A binder to this site on the DUF7673 domain-containing protein from Burkholderiales had to deal with a chemically mixed surface. Acidic side chains lay among amides, aromatic rings and small hydrophobic patches, most of them on helices. Polar groups give up water when a partner covers them, and the problem was to repay that cost while fitting the nonpolar surface next door. The binder was a nanobody (VHH) of 120 residues.

Target sequence: MATLTDKEIEALRRLIGHAKRDSGQSRRVADFLLAWWNAAQCGGFDFTSMWGCDEAIIEDMITVFAFIGRNNAYPDSLGFESDFVAIIHEWRPELEE

Starting nanobody: QVQLVESGGGLVQPGGSLRLSCAASGFTFSIHDMSWVRQAPGEGFEWVSSIDPYGTVFDGDSAKGRFTTSRDDAKNTLYLQMSNLQPEDTGVYYCATTIGNPHRPYIRSWGQGTQVTVSS

Residues were numbered sequentially along each chain, with no antibody numbering scheme. Every structure and outcome here was computed, and none came from a binding measurement. A script chose the swaps, and each variant was built from the working design, the best one so far, and compared with it. The swapped residue always belonged to the nanobody, and the residues it touched belonged to the target.

The first variant was P53→Y, in CDR2, where the proline rested against the target's A40 and Q41. It scored far below the starting design. The complex could not be modelled with confidence, so the tyrosine had no reliable contacts to read. Proline is compact and restrains the backbone, and a large aromatic replacement may have both crowded the target helix and loosened the loop.

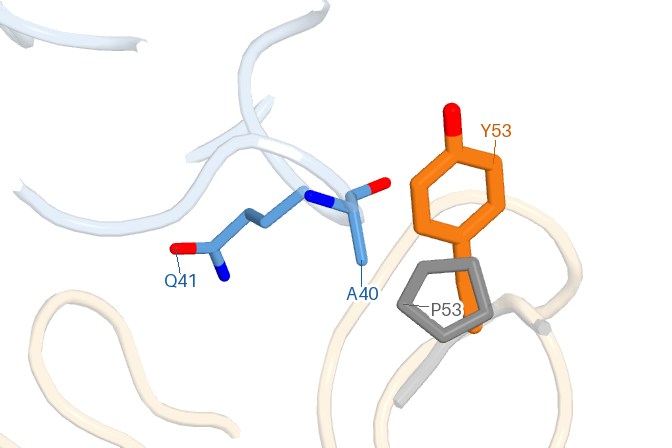
P53→Y beside target A40 and Q41, with the variant laid onto the earlier design's pose, the old side chain in gray, the new one in orange and target residues in blue. These views use one predicted model apiece and draw its polar contacts as dashes; the text follows the consensus of the predictions, so the two can differ.

H32→N changed a CDR1 histidine that lay against target L95. This variant also fell far below the working design, and its placement on the target was uncertain. Asparagine can hydrogen-bond much as histidine does, but it lacks the flat ring, which was probably the better surface to set against a leucine.

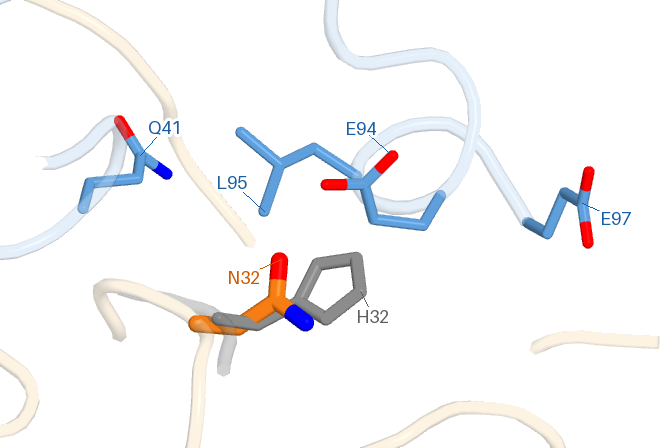
H32→N with target Q41, E94, L95 and E97.

In CDR3, I99→E replaced an isoleucine that sat among target W37, Q41 and I88. The score dropped far below that of the working design, and no dependable binding arrangement emerged. A carboxylate between a tryptophan and an isoleucine would lose water without gaining a counter-charge, a likely penalty made worse by the acidic residues nearby.

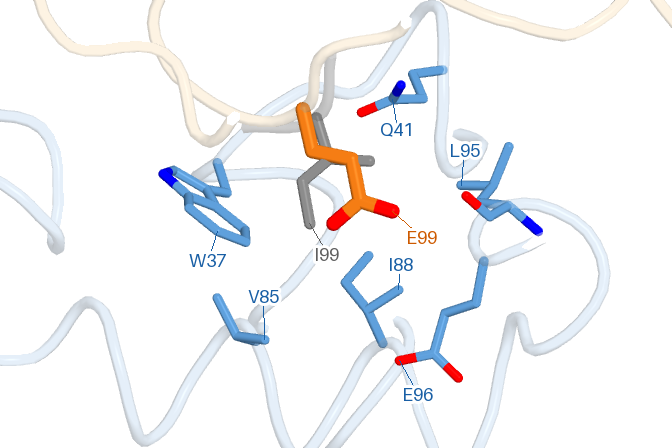
I99→E laid onto the earlier design's pose, among target W37, Q41, V85, I88, L95 and E96.

F27→V altered a CDR1 phenylalanine that leaned on E97, the last residue of the target chain. The variant scored above the starting design and became the working design. The valine only grazed E97, so added contact did not explain the gain. A large hydrophobic ring may have been a poor neighbor for a charged chain end, or the smaller residue may have let CDR1 settle differently.

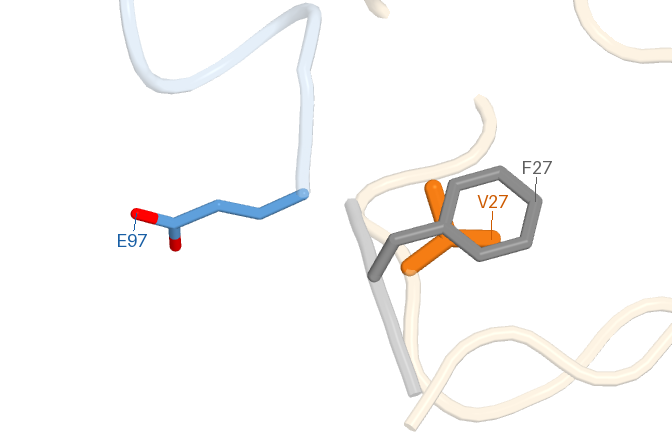
F27→V next to target E97.

N101→I was made in CDR3, where the asparagine lay against target Y74 and D76 and hydrogen-bonded to D76. It came out far below the working design, with no trustworthy model of the complex. Isoleucine is similar in size but has no side-chain donor, so it would presumably have covered the aspartate without satisfying it.

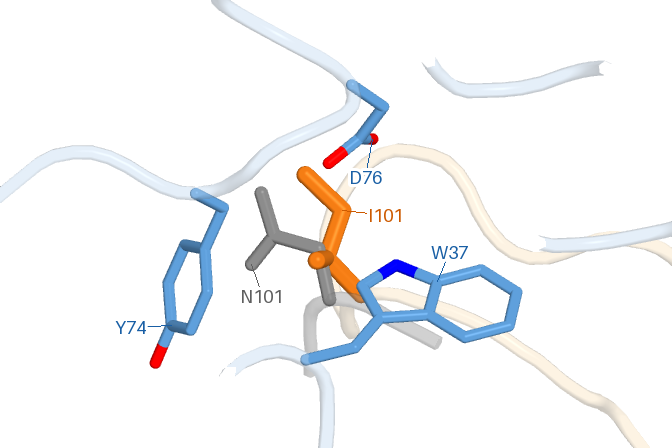
N101→I with target W37, Y74 and D76.

Further along CDR3, Y106→R exchanged a tyrosine that contacted target E81 and V85. This one scored above the working design and was carried forward alongside V27. The arginine formed a salt bridge with E81 while staying against V85. It probably suited both neighbors, with a positive tip for the glutamate and an aliphatic stem for the valine.

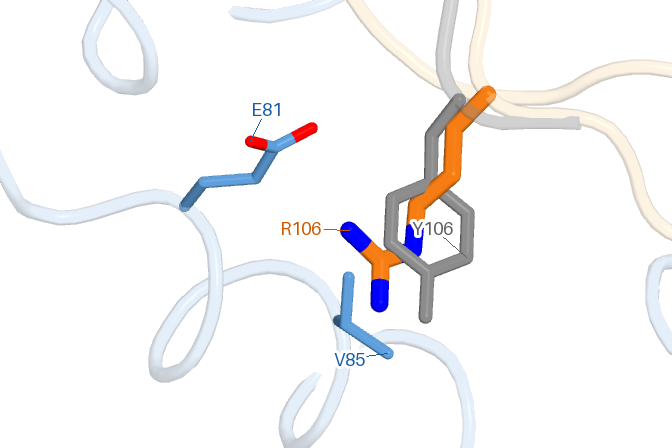
Y106→R beside target E81 and V85.

P53→K returned to the CDR2 proline on target A40 and Q41. The result was a score far below the working design. The lysine barely reached either residue, and framework V2 lost its contact with target E97, which suggested a shift extending beyond CDR2. Tyrosine and lysine differ greatly in chemistry, so their shared setback pointed to the proline's compact shape or its hold on the backbone.

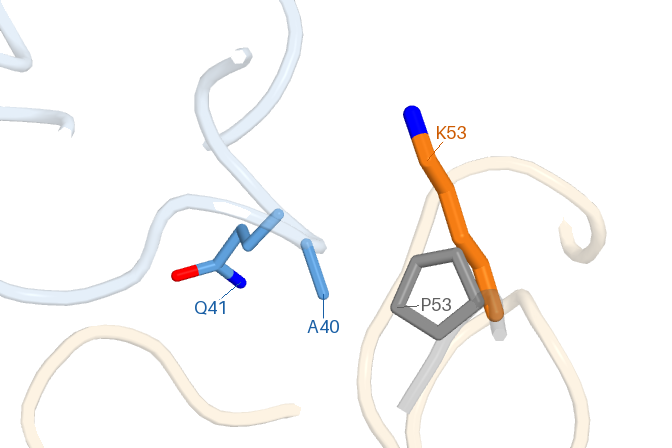
P53→K beside target A40 and Q41.

D33→E lengthened a CDR1 aspartate that, in the working design, hydrogen-bonded to target N38 and Q41 and also lay against Q41. The variant landed far below the working design. The glutamate kept the bond to N38 but lost Q41, and the nanobody's I99 came away from target I88. Since the charge was unchanged, reach was the likely cause: one more methylene seemed to put the carboxylate out of register with the target's amides.

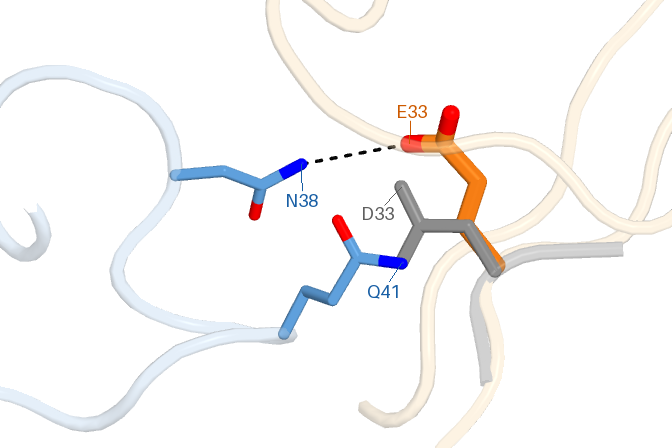
D33→E with target N38 and Q41.

Y54→H swapped one ring for another in CDR2, where the tyrosine touched target A40. The two designs scored about level, and the working design kept its tyrosine. Histidine made the same contact with A40. An alanine offers little surface, so the larger ring and its hydroxyl apparently added little.

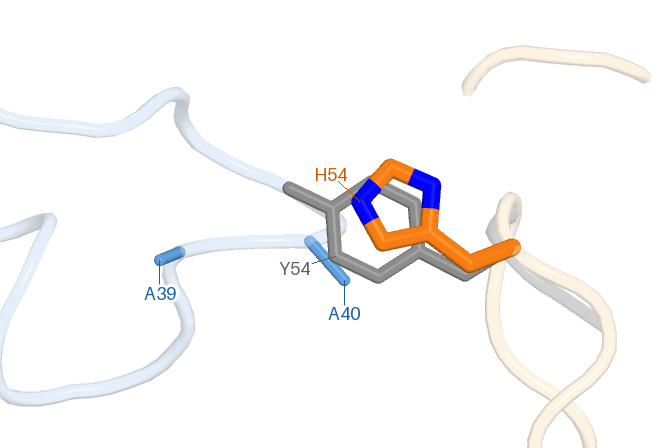
Y54→H near target A39 and A40.

N101→I was tried again, now in the design carrying V27 and R106, where the asparagine still touched target Y74 and hydrogen-bonded to D76. Once more it scored far below the working design and could not be placed reliably. The added salt bridge at position 106 evidently did not make up for the loss of this asparagine.

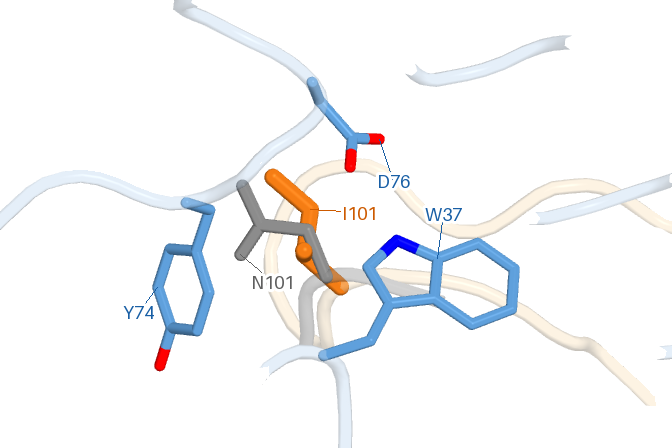
N101→I in the later design, with target W37, Y74 and D76.

N101→R put a positive residue in place of the same asparagine, against target Y74 and D76. This too finished far below the working design, and the prediction settled on no credible complex. Arginine could in principle pair with D76, but it is much longer than asparagine. Taken with the isoleucine results, this suggested that the position needed a side chain that was both short and polar.

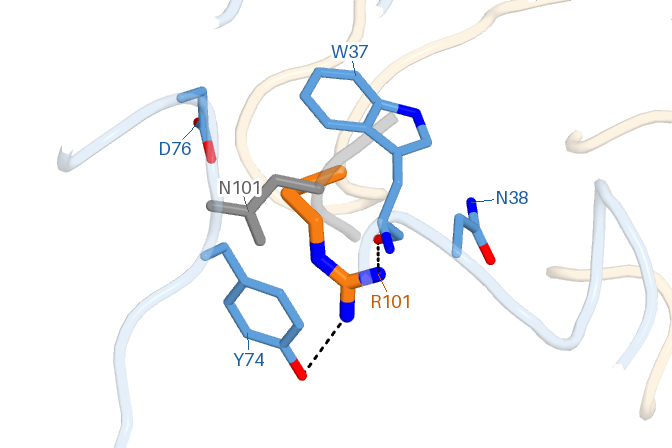
N101→R with target W37, N38, Y74 and D76.

G100→Q added a side chain to a CDR3 glycine whose backbone hydrogen-bonded to target N38 and Q41. Its score was far below the working design's, and the binding geometry was left unresolved. Backbone bonds require the loop to approach closely, and there may have been no room for a side chain. The loop may also have needed a bend that glycine adopts most easily.

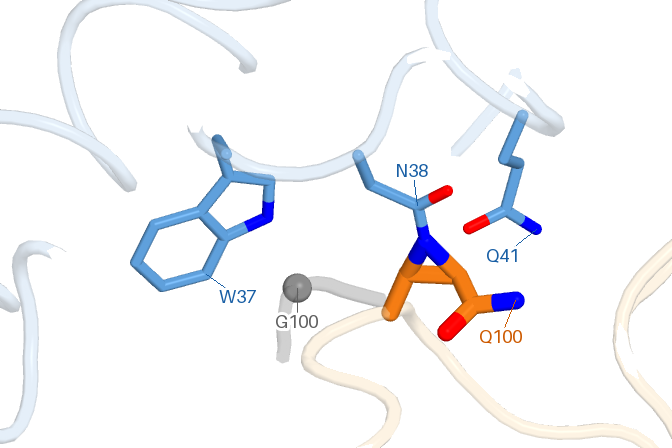
G100→Q among target W37, N38 and Q41.

T28→E changed a CDR1 threonine that only brushed target E97. The variant scored on a par with the working design and was not kept. The glutamate made no lasting contact with the target. It probably pointed into solvent, where an extra negative charge cost little even near an acidic partner.

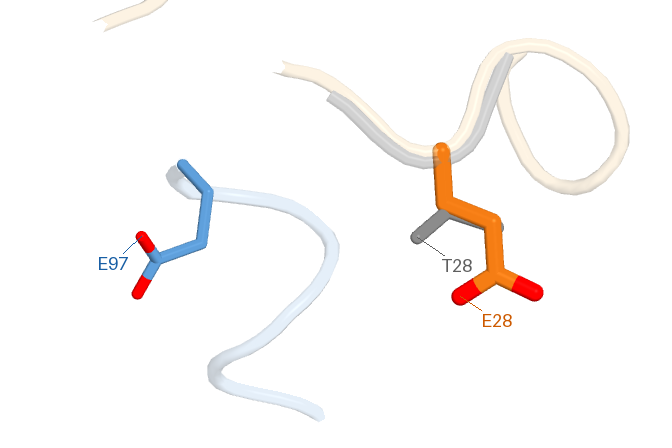
T28→E near target E97.

Y54→V removed the aromatic ring that CDR2 held against target A40. The score was essentially unchanged, and Y54 stayed. Valine made only a glancing contact with A40. With tyrosine, histidine and valine all performing alike, this contact appeared to be peripheral, in contrast to that of the proline next to it.

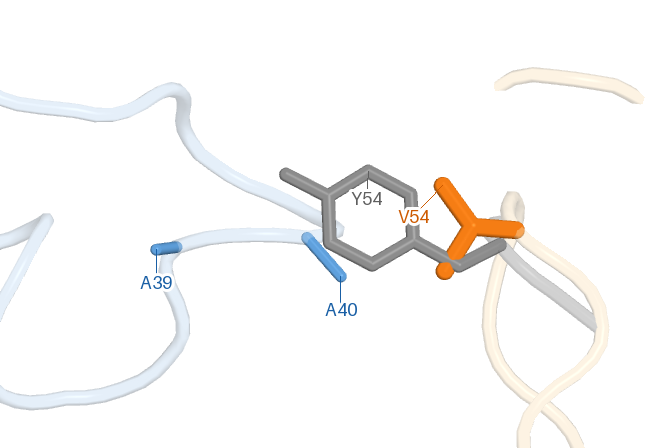
Y54→V near target A39 and A40.

R108→I replaced a CDR3 arginine that lay along target E96 and formed a salt bridge with it. The variant scored above the working design and took its place, so I108 joined V27 and R106. The isoleucine still contacted E96, though the salt bridge was gone, and the contacts alone did not account for the improvement. An exposed ion pair between flexible side chains is often worth little, and a stiffer, branched residue may have steadied the base of the loop.

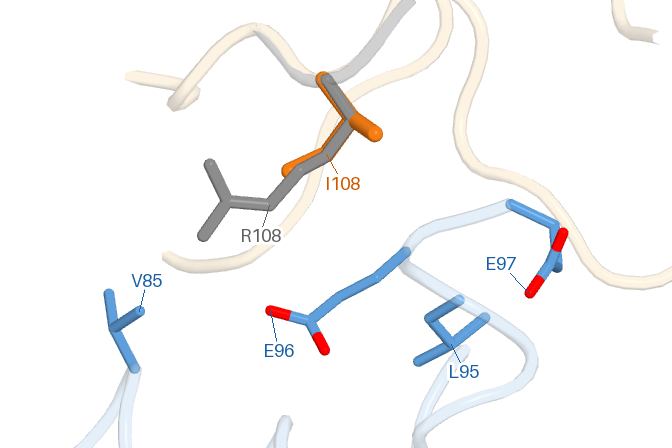
R108→I with target V85, L95, E96 and E97.

I99→Y enlarged the CDR3 isoleucine, which by then nestled against target Q41, I88 and L95. This placed the variant far below the working design. The tyrosine touched W37, I88 and E96 but not Q41 or L95, and the nanobody's D33 lost its hydrogen bond to Q41. The ring probably did not fit the same space and disturbed the contacts around Q41. Together with the glutamate result, this implied a preference for a nonpolar side chain of moderate size.

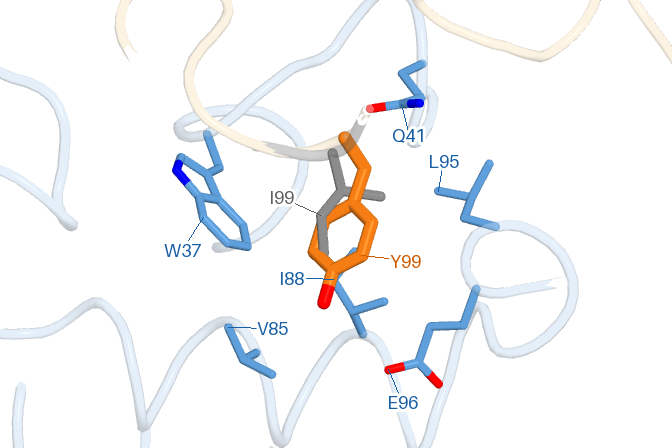
I99→Y among target W37, Q41, V85, I88, L95 and E96.

G100→W introduced the largest side chain at the glycine whose backbone bonded to target N38 and Q41. It scored far below the working design and yielded no convincing docked structure. Neither a polar nor an aromatic residue had been tolerated here, which fitted the idea that the position depended on having no side chain.

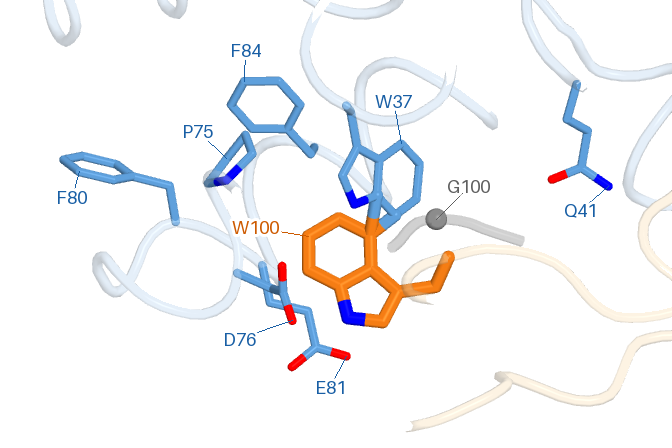
G100→W with target W37, Q41, P75, D76, F80, E81 and F84.

P102→V altered the CDR3 proline that rested on target Y74. The variant scored below the working design, though the drop was milder than at positions 99 to 101. The valine only skimmed N38 and Y74, and the hydrogen bond from the nanobody's D33 to target Q41 disappeared. Proline rings often sit well on aromatic faces, and this one may also have held the loop in shape.

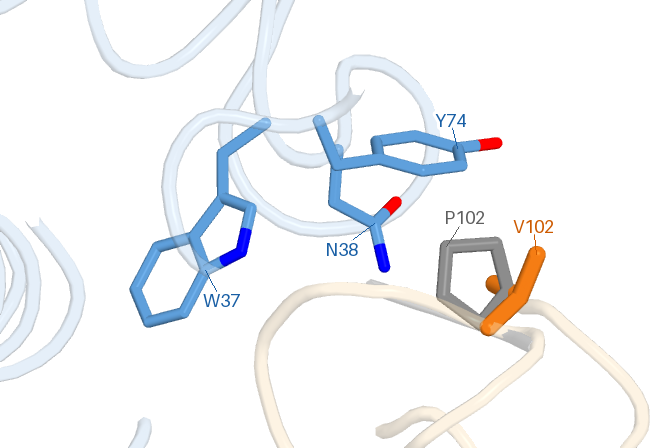
P102→V with target W37, N38 and Y74.

R104→H changed a CDR3 arginine that formed salt bridges with target D76 and E81 in the working design. The score came out about even, and the arginine was retained. Histidine kept only a faint contact with D76, so the ion pairs were lost at little apparent cost. They may have mattered less because the nanobody's N101 and R106 already engaged the same acids.

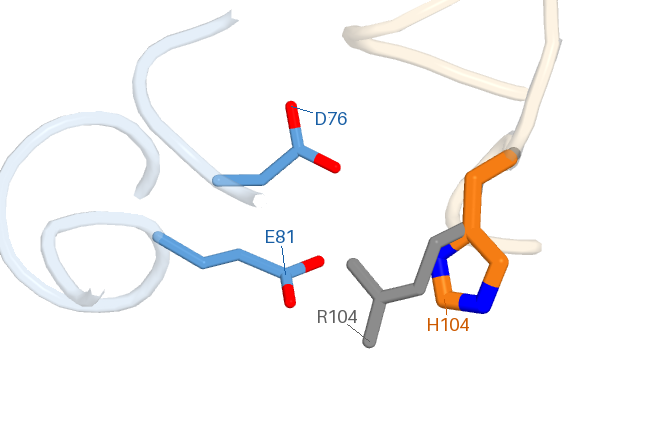
R104→H beside target D76 and E81.

The best design overall carried F27→V + Y106→R + R108→I. It scored far above the starting nanobody, and its interface was predicted with confidence.

Final nanobody: QVQLVESGGGLVQPGGSLRLSCAASGVTFSIHDMSWVRQAPGEGFEWVSSIDPYGTVFDGDSAKGRFTTSRDDAKNTLYLQMSNLQPEDTGVYYCATTIGNPHRPRIISWGQGTQVTVSS

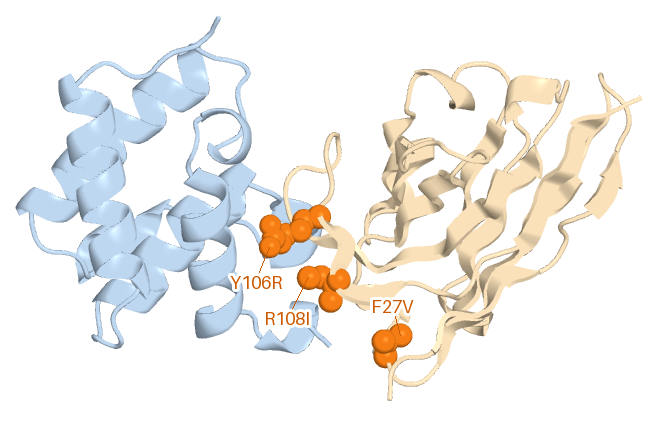
The whole final complex, with the target in pale blue, the nanobody in pale orange and the side chains that differ from the start as orange spheres.

The predictions favored a binder that kept a close fit around the target's N38 and Q41 and the neighboring Y74 and D76. CDR3 carried much of that interface, with a medium-sized aliphatic residue at 99 against Q41, I88 and L95, a glycine at 100 for backbone hydrogen bonds, a short amide at 101 for D76, and a proline at 102 on Y74. The other loops supported it with the ring of H32 on target L95, the short carboxylate of D33 at N38 and Q41, and the compact P53 on A40 and Q41. Every replacement tried at these positions scored lower, so the things to avoid there were added bulk or length, a buried charge at 99, and the loss of a ring or hydrogen-bonding group.

The computed gains came from around this core, with arginine at 106 facing target E81 and V85, and branched aliphatic residues at 27 and 108 near the target's acidic chain end. Positions 28, 54 and 104 tolerated the swaps tried. The predictions did not favor simply matching every target acid with a positive charge: arginine helped at 106, was dispensable at 104, was outdone by isoleucine at 108 and was strongly disfavored at 101.